The starting design was an 81-residue minibinder directed against a LysR family transcriptional regulator from a Bacillota bacterium, and it lay with two of its helices across a largely helical face of the target. Every structure and every effect on binding described here was calculated, and none was measured.

Target sequence, possibly a single domain of the protein: MSLNLQEKNGCRLKMSQIEAFCTVIQTGSISEAARLCHITQPAVSMQVRDLEQYCQQRLLKRSNKGVTPTPAGLVVYEYCRKIMHLRQDLHLELKKFKQTP

Starting design: SLSEEEEEEELLKEPAIRMLNSMMKEAREALEKGEFEKYLFNLDEFIRLFNTYYEYFTEEQRKEAIEFAKKIIEEYKKKAQ

From the binder's first helix, Pro15 and Met19 rested against target Leu74, Tyr77 and Glu78, while Glu8, Arg18 and Glu26 formed salt bridges with target Lys61, Glu78 and Arg81, respectively. The second helix ran from target Leu92 and Asp89, past His85 and Arg81, to Ile25, Gln26 and Thr27. Each trial edited the binder and was compared with the parent, the best design up to that point.

The first trial changed glutamate 37 to isoleucine, leucine 49 to asparagine and tyrosine 53 to arginine, and the variant came out behind in the prediction. No reliable complex was obtained. The edits removed the side chains that had paired with target Lys95, grazed target Tyr77 and hydrogen-bonded to the backbone of target Ile25, and their effects could not be separated.

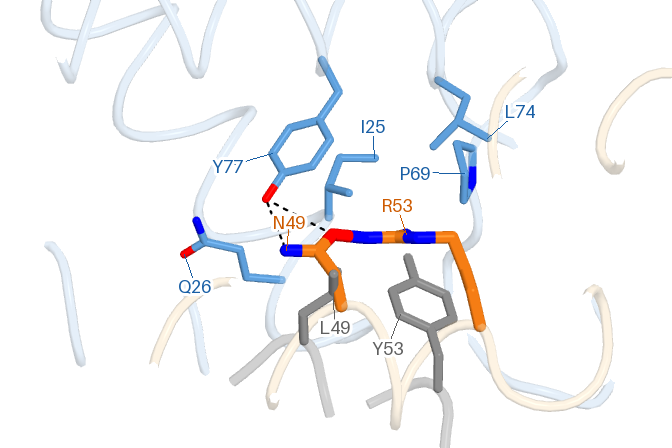
Tyrosine 53 to arginine and leucine 49 to asparagine near target Ile25, Gln26, Pro69, Leu74 and Tyr77, with old side chains in gray, new ones in orange and target residues in blue. The close-ups each come from a single predicted structure, whose polar contacts are dashed; some don't hold up in repeat predictions, and the text doesn't count them.

Changing tyrosine 53 to phenylalanine left predicted binding about the same. Without its hydroxyl, the ring lost the hydrogen bond to target Ile25 and settled against target Pro69 and Leu74. The nonpolar contact may have made up for the lost bond. The parent was kept.

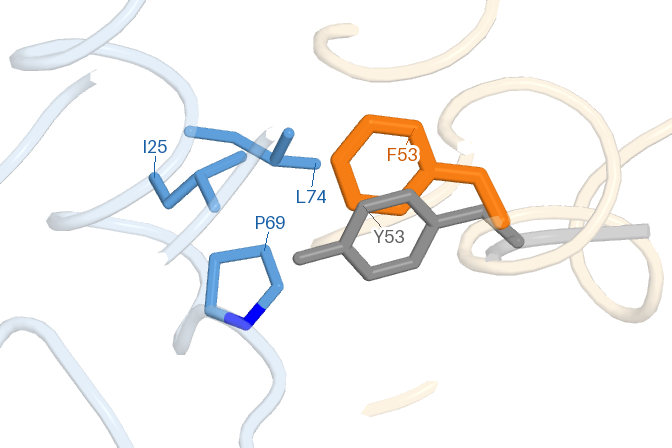
Tyrosine 53 to phenylalanine beside target Ile25, Pro69 and Leu74, with the old binder superposed on the new pose.

Changing leucine 49 to phenylalanine was predicted to improve binding. The leucine, in the second helix, had only brushed target Gln26 and Tyr77, whereas the ring lay against target Leu74, and binder Pro15 gained contact with target Val75. The larger side chain probably filled nonpolar space that leucine had left open. This variant became the parent.

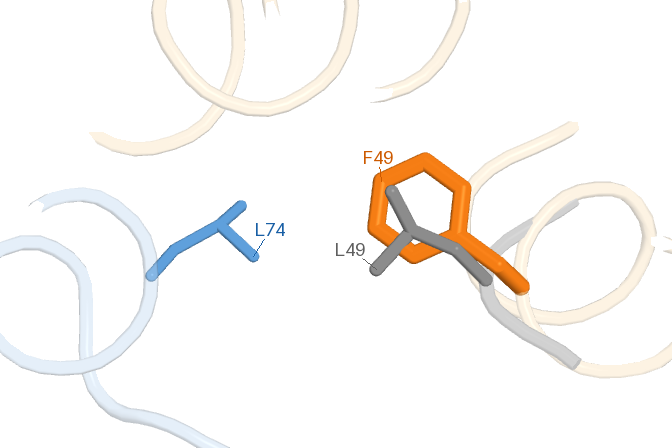
Leucine 49 to phenylalanine next to target Leu74, with the old binder superposed on the new pose.

The next trial combined leucine 12 to phenylalanine, glutamate 45 to asparagine and arginine 48 to leucine, and was predicted to impair binding. Phe12 extended the old contact with target Pro71 to Pro69, Thr70 and Leu74, and Leu48 leaned on target Gln26. Asn45, however, kept neither the glutamate's salt bridge to target Arg81 nor its hydrogen bond to Tyr77. These losses, or the removal of Arg48, may have outweighed the added packing.

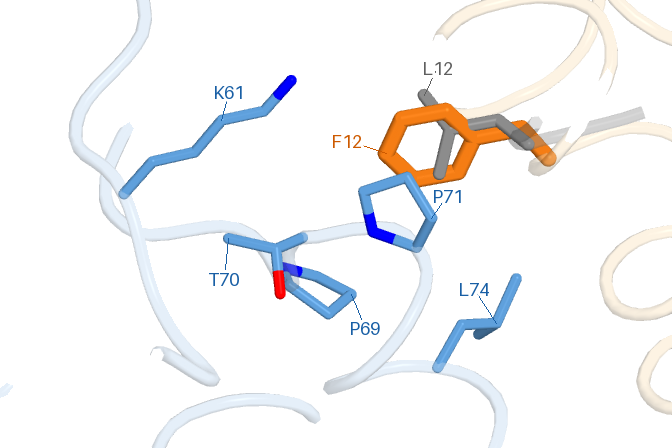
Leucine 12 to phenylalanine among target Lys61, Pro69, Thr70, Pro71 and Leu74.

With leucine 12 to phenylalanine, proline 15 to arginine and asparagine 51 to alanine, the design came out level in the prediction. Arg15 retained the contacts with target Leu74 and Val75 and added a salt bridge to Glu78, but the binder moved and its Arg18 lost that same partner. Phe12 traded target Pro71 for Pro69 and Leu74, and Ala51 had no lasting contact. Gains and losses appeared to cancel, and the parent stayed.

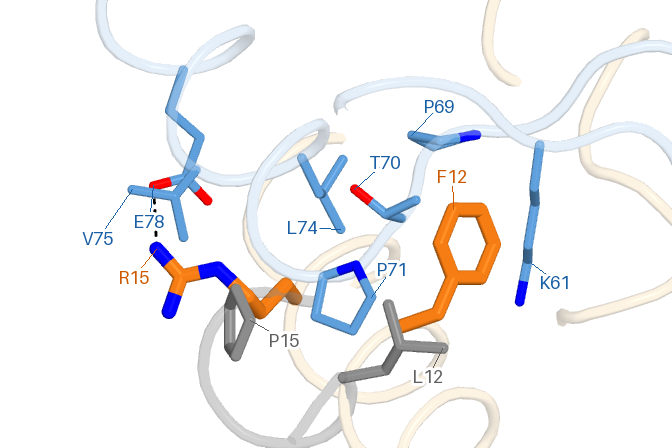
Proline 15 to arginine and leucine 12 to phenylalanine near target Pro69, Pro71, Leu74, Val75 and Glu78.

A variant carrying arginine 48 to tyrosine, asparagine 51 to phenylalanine and threonine 52 to glutamate fell far behind in the prediction. It could not be placed on the target with confidence. The original residues had only skimmed the target, Arg48 along Ile25 to Gly28 and the other two at Lys65, so lost contacts offered little explanation.

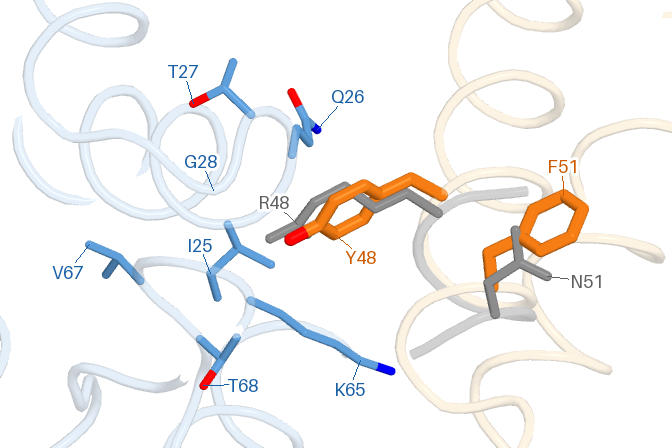
Arginine 48 to tyrosine and asparagine 51 to phenylalanine near target Ile25 to Gly28 and Lys65, with the variant superposed on the parent's pose.

Methionine 19 to isoleucine, together with asparagine 51 to glutamate, came out ahead in the prediction. Like the methionine, Ile19 touched target Tyr77 and Glu78, but it exchanged Arg81 for Leu74. Binder Leu12, Met23 and Phe41 also gained contacts, while Glu51 made no persistent one. A compact, branched side chain may have suited this nonpolar patch, although neither edit was tested alone. Both were carried forward.

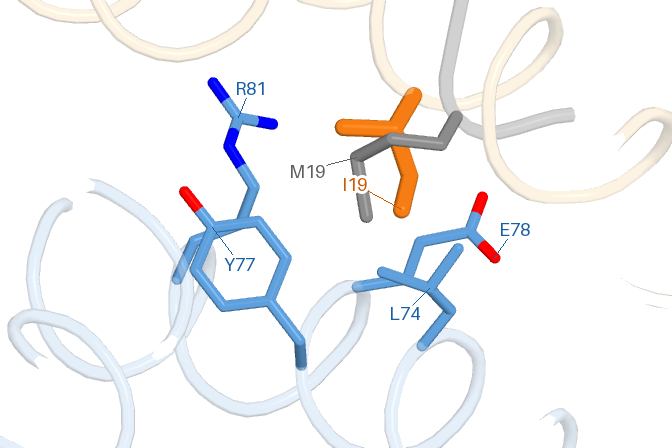
Methionine 19 to isoleucine beside target Leu74, Tyr77, Glu78 and Arg81.

Proline 15 to methionine, lysine 38 to glutamate and glutamate 45 to arginine were together predicted to impair binding severely. Met15 added target Pro71 and Val75 to its contacts, but the charge reversals broke the salt bridges to target Asp89 and Arg81. Glu38 found a hydrogen bond to target His85 yet sat close to the like charge of Asp89, and Arg45 merely rested on target Gln26. Mismatched charge was the likeliest cause.

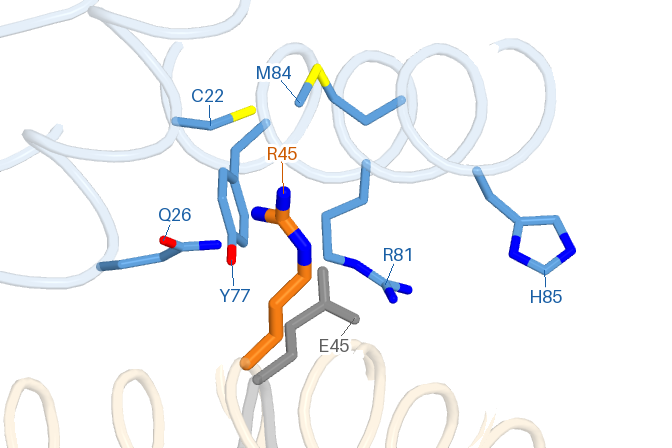
Glutamate 45 to arginine among target Gln26, Tyr77, Arg81 and His85.

Changing phenylalanine 49 to tryptophan put the design far behind in the prediction. The phenylalanine in this parent lay against target Tyr77; the tryptophan reached Ile25 and Leu74 as well, while binder Met23 lost its contact with Tyr77. Touching more of the target did not help, perhaps because a space that accepted phenylalanine was too tight for the double ring.

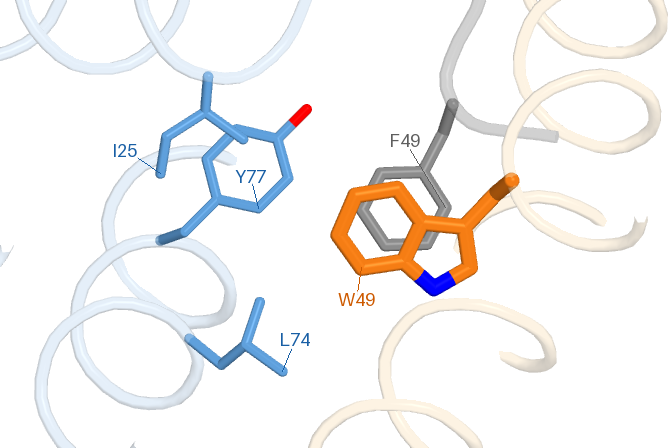
Phenylalanine 49 to tryptophan against target Ile25, Leu74 and Tyr77.

Methionine 23 to alanine with glycine 34 to glutamate made no appreciable difference to predicted binding. Alanine gave up most of the methionine's contact with target Tyr77 and Arg81, and position 34, in a binder loop, remained out of the interface. New hydrogen bonds from binder Ser22 to target Arg81 and from binder Glu45 to target Tyr77 may have compensated. Neither edit was kept.

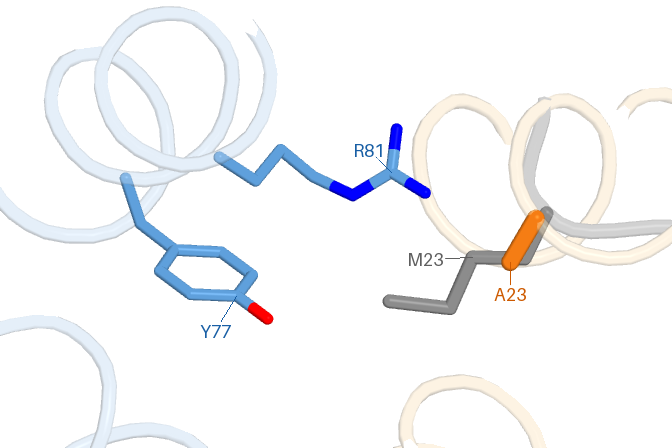
Methionine 23 to alanine near target Tyr77 and Arg81.

Changing tyrosine 53 to isoleucine was predicted to impair binding. The tyrosine had bonded to the backbone of target Ile25 and lain against Ile25 and Pro69, whereas isoleucine held no consistent contact, although binder Phe49 and Thr52 took up Ile25. Since phenylalanine had been tolerated earlier, the shorter reach seemed a likelier cause than the missing hydroxyl.

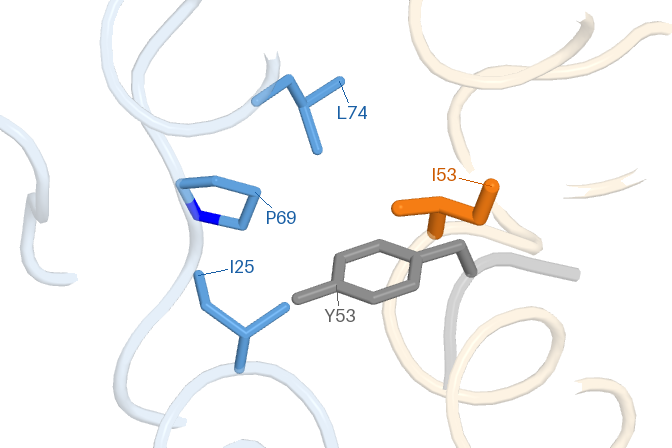
Tyrosine 53 to isoleucine near target Ile25, Pro69 and Leu74.

The pairing of proline 15 to asparagine and phenylalanine 49 to isoleucine came out far behind in the prediction. No dependable binding arrangement emerged. A polar amide now occupied the position facing target Leu74, and the ring against target Tyr77 was gone, so either edit could have weakened the nonpolar centre of the interface.

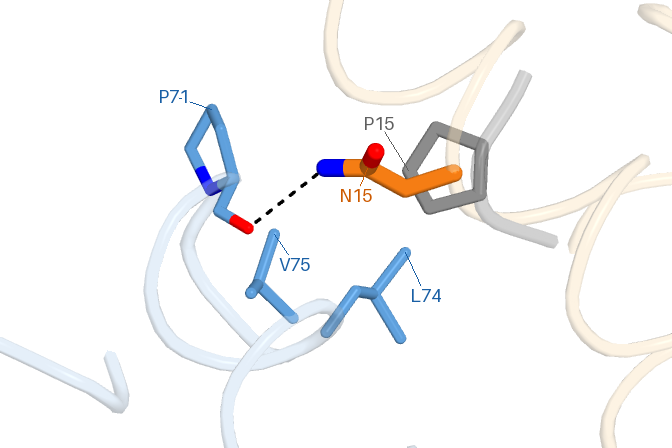
Proline 15 to asparagine near target Pro71, Leu74 and Val75.

Glutamate 26 to aspartate, phenylalanine 41 to tryptophan and tyrosine 53 to glutamine were jointly predicted to improve binding. Asp26 preserved the salt bridge to target Arg81 and touched His85. Trp41 covered target Met84 in addition to His85 and Gln88, suggesting that this stretch of helix had room for a broader ring. Gln53 lost target Ile25 but still reached Pro69. No single edit could be credited, and all three passed into the new parent.

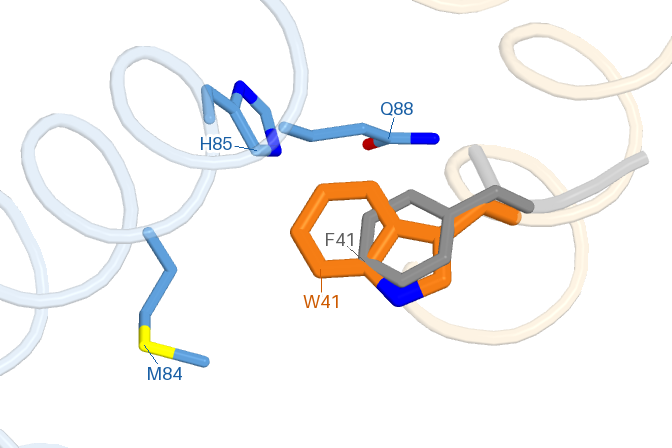
Phenylalanine 41 to tryptophan against target Met84, His85 and Gln88.

A trial of glutamate 8 to leucine, alanine 16 to glutamate and serine 22 to alanine was predicted to impair binding greatly. The complex could no longer be modelled reliably. The edits removed salt bridges to target Arg58 and Lys61 and a hydrogen bond to target Arg81, and put a charge where alanine had grazed target Leu74. Any of these could have contributed.

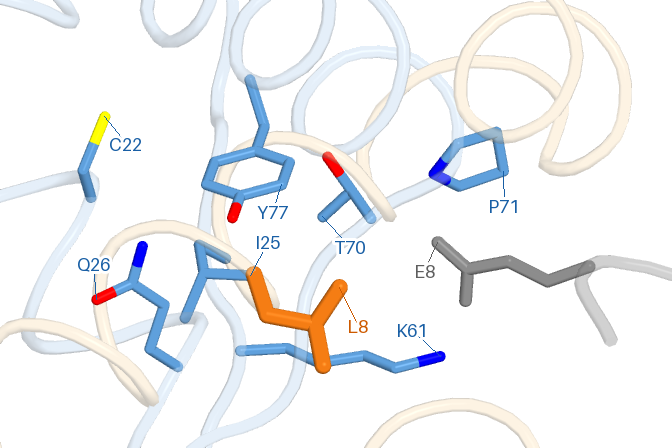
Glutamate 8 to leucine near target Lys61, Thr70 and Pro71, with the variant superposed on the parent's pose.

With proline 15 to leucine and threonine 52 to valine, the design moved ahead in the prediction. Leu15 spread across target Pro71, Leu74 and Val75, where proline had met only Leu74. Val52 stayed against target Thr27 but gave up the hydrogen bond to the Ile25 backbone. Fuller nonpolar cover was a plausible reason, though methionine 15 had made the same contacts without rescuing the charge-reversed variant. Both edits were retained.

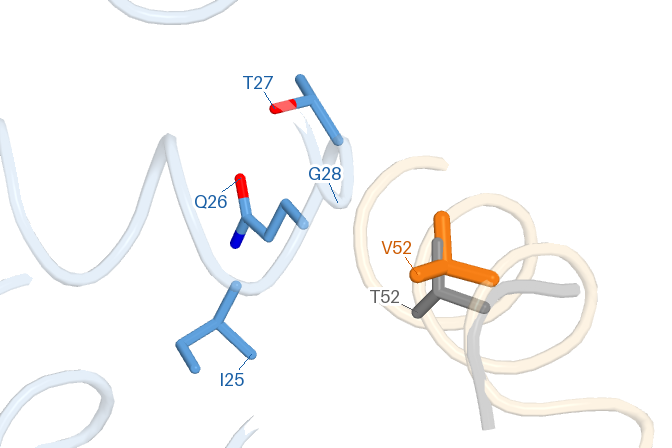
Threonine 52 to valine beside target Ile25, Gln26, Thr27 and Gly28.

Changing arginine 18 to tyrosine was predicted to impair binding sharply. The uncharged ring could not replace the salt bridge to target Glu78 and found no stable partner. The binder also changed position, and its Gln53 left target Pro69, which suggested that the charge pair had helped to align the helices on the target.

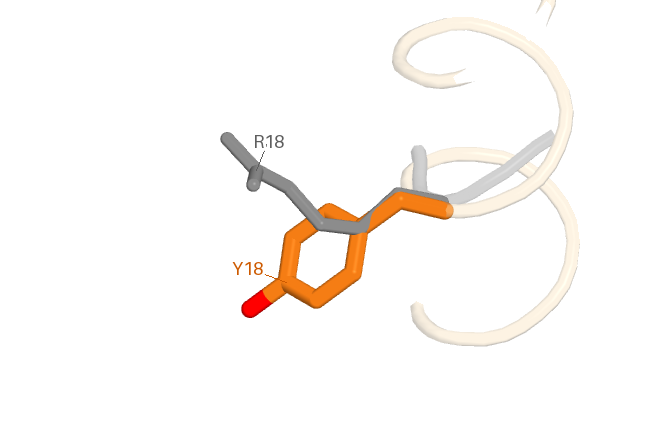
Arginine 18 to tyrosine, with the old binder superposed on the new pose and no target residue near enough to be drawn.

Changing arginine 48 to lysine left the design far behind in the prediction. No trustworthy placement was found, even though the charge was conserved and the arginine had made only glancing contact with target Gln26. The contacts did not explain this result.

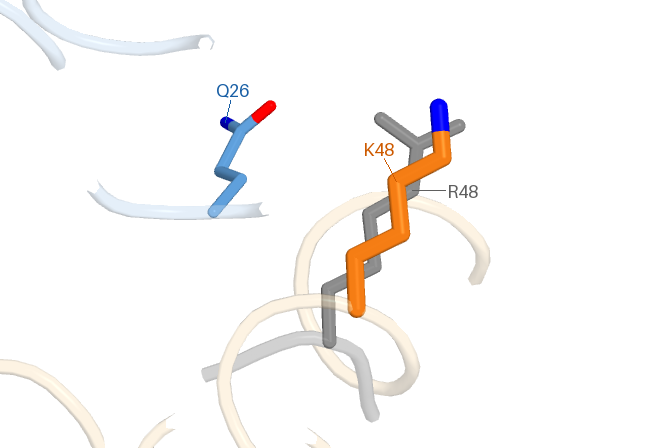
Arginine 48 to lysine near target Gln26.

Methionine 23 to alanine combined with tyrosine 54 to leucine also came out far behind in the prediction. The binder's position on the target became uncertain. Met23 had lain against target Tyr77 and Arg81, while Tyr54 had no regular target contact. Because Ala23 had been tolerated in an earlier variant, the cause may have been Leu54, perhaps through the binder's own fold, or a greater reliance on Met23 in this parent.

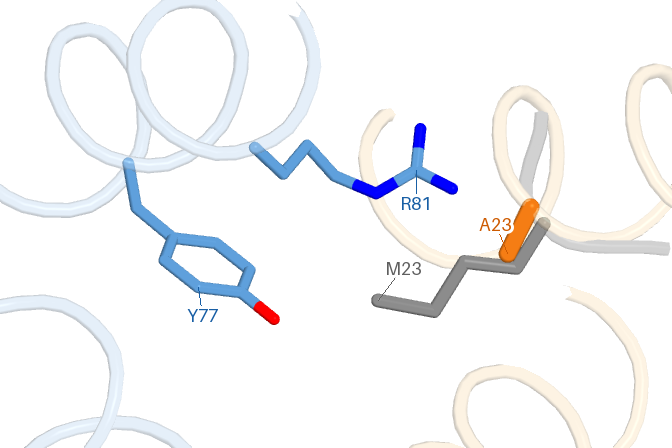
Methionine 23 to alanine near target Tyr77 and Arg81, with the variant superposed on the parent's pose.

The best design overall was therefore the parent that carried Leu15, Ile19, Asp26, Trp41, Phe49, Glu51, Val52 and Gln53. It came out far ahead of the starting design in the prediction, and its interface was modelled with confidence.

Final design: SLSEEEEEEELLKELAIRILNSMMKDAREALEKGEFEKYLWNLDEFIRFFEVQYEYFTEEQRKEAIEFAKKIIEEYKKKAQ

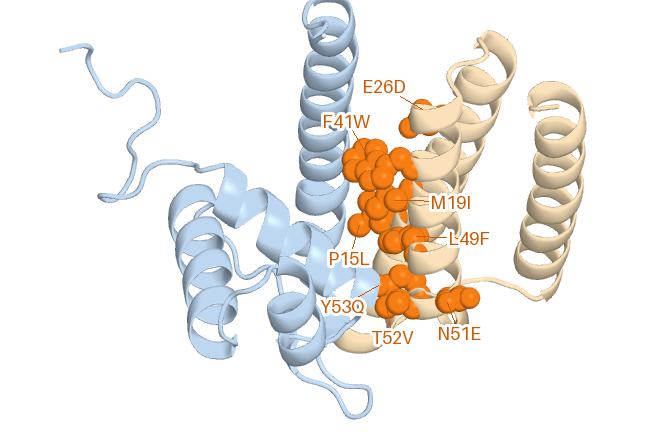
The whole final complex, with the target in pale blue, the binder in pale orange and the side chains that differ from the start as orange spheres.

Taken together, the predictions favored a closely fitted nonpolar centre over target Pro71, Leu74, Val75 and Tyr77, supplied by binder Leu12, Leu15, Ile19 and Met23, with phenylalanine at 49 in preference to leucine or tryptophan. Binder position 41 accommodated a broad ring against target His85 and Gln88, valine at 52 sat well on target Thr27, and position 53 seemed to need enough reach to meet target Pro69. Around this centre, the favored designs matched the target's charges, with acidic residues at binder position 8 for Lys61 and at 26 and 45 for Arg81, arginine at 18 for Glu78, and lysine at 38 for Asp89. The predictions argued against removing or reversing those charges, against replacing binder Arg48, and against asparagine at 15 or 49, although only the Arg18 and Arg48 warnings rested on single edits.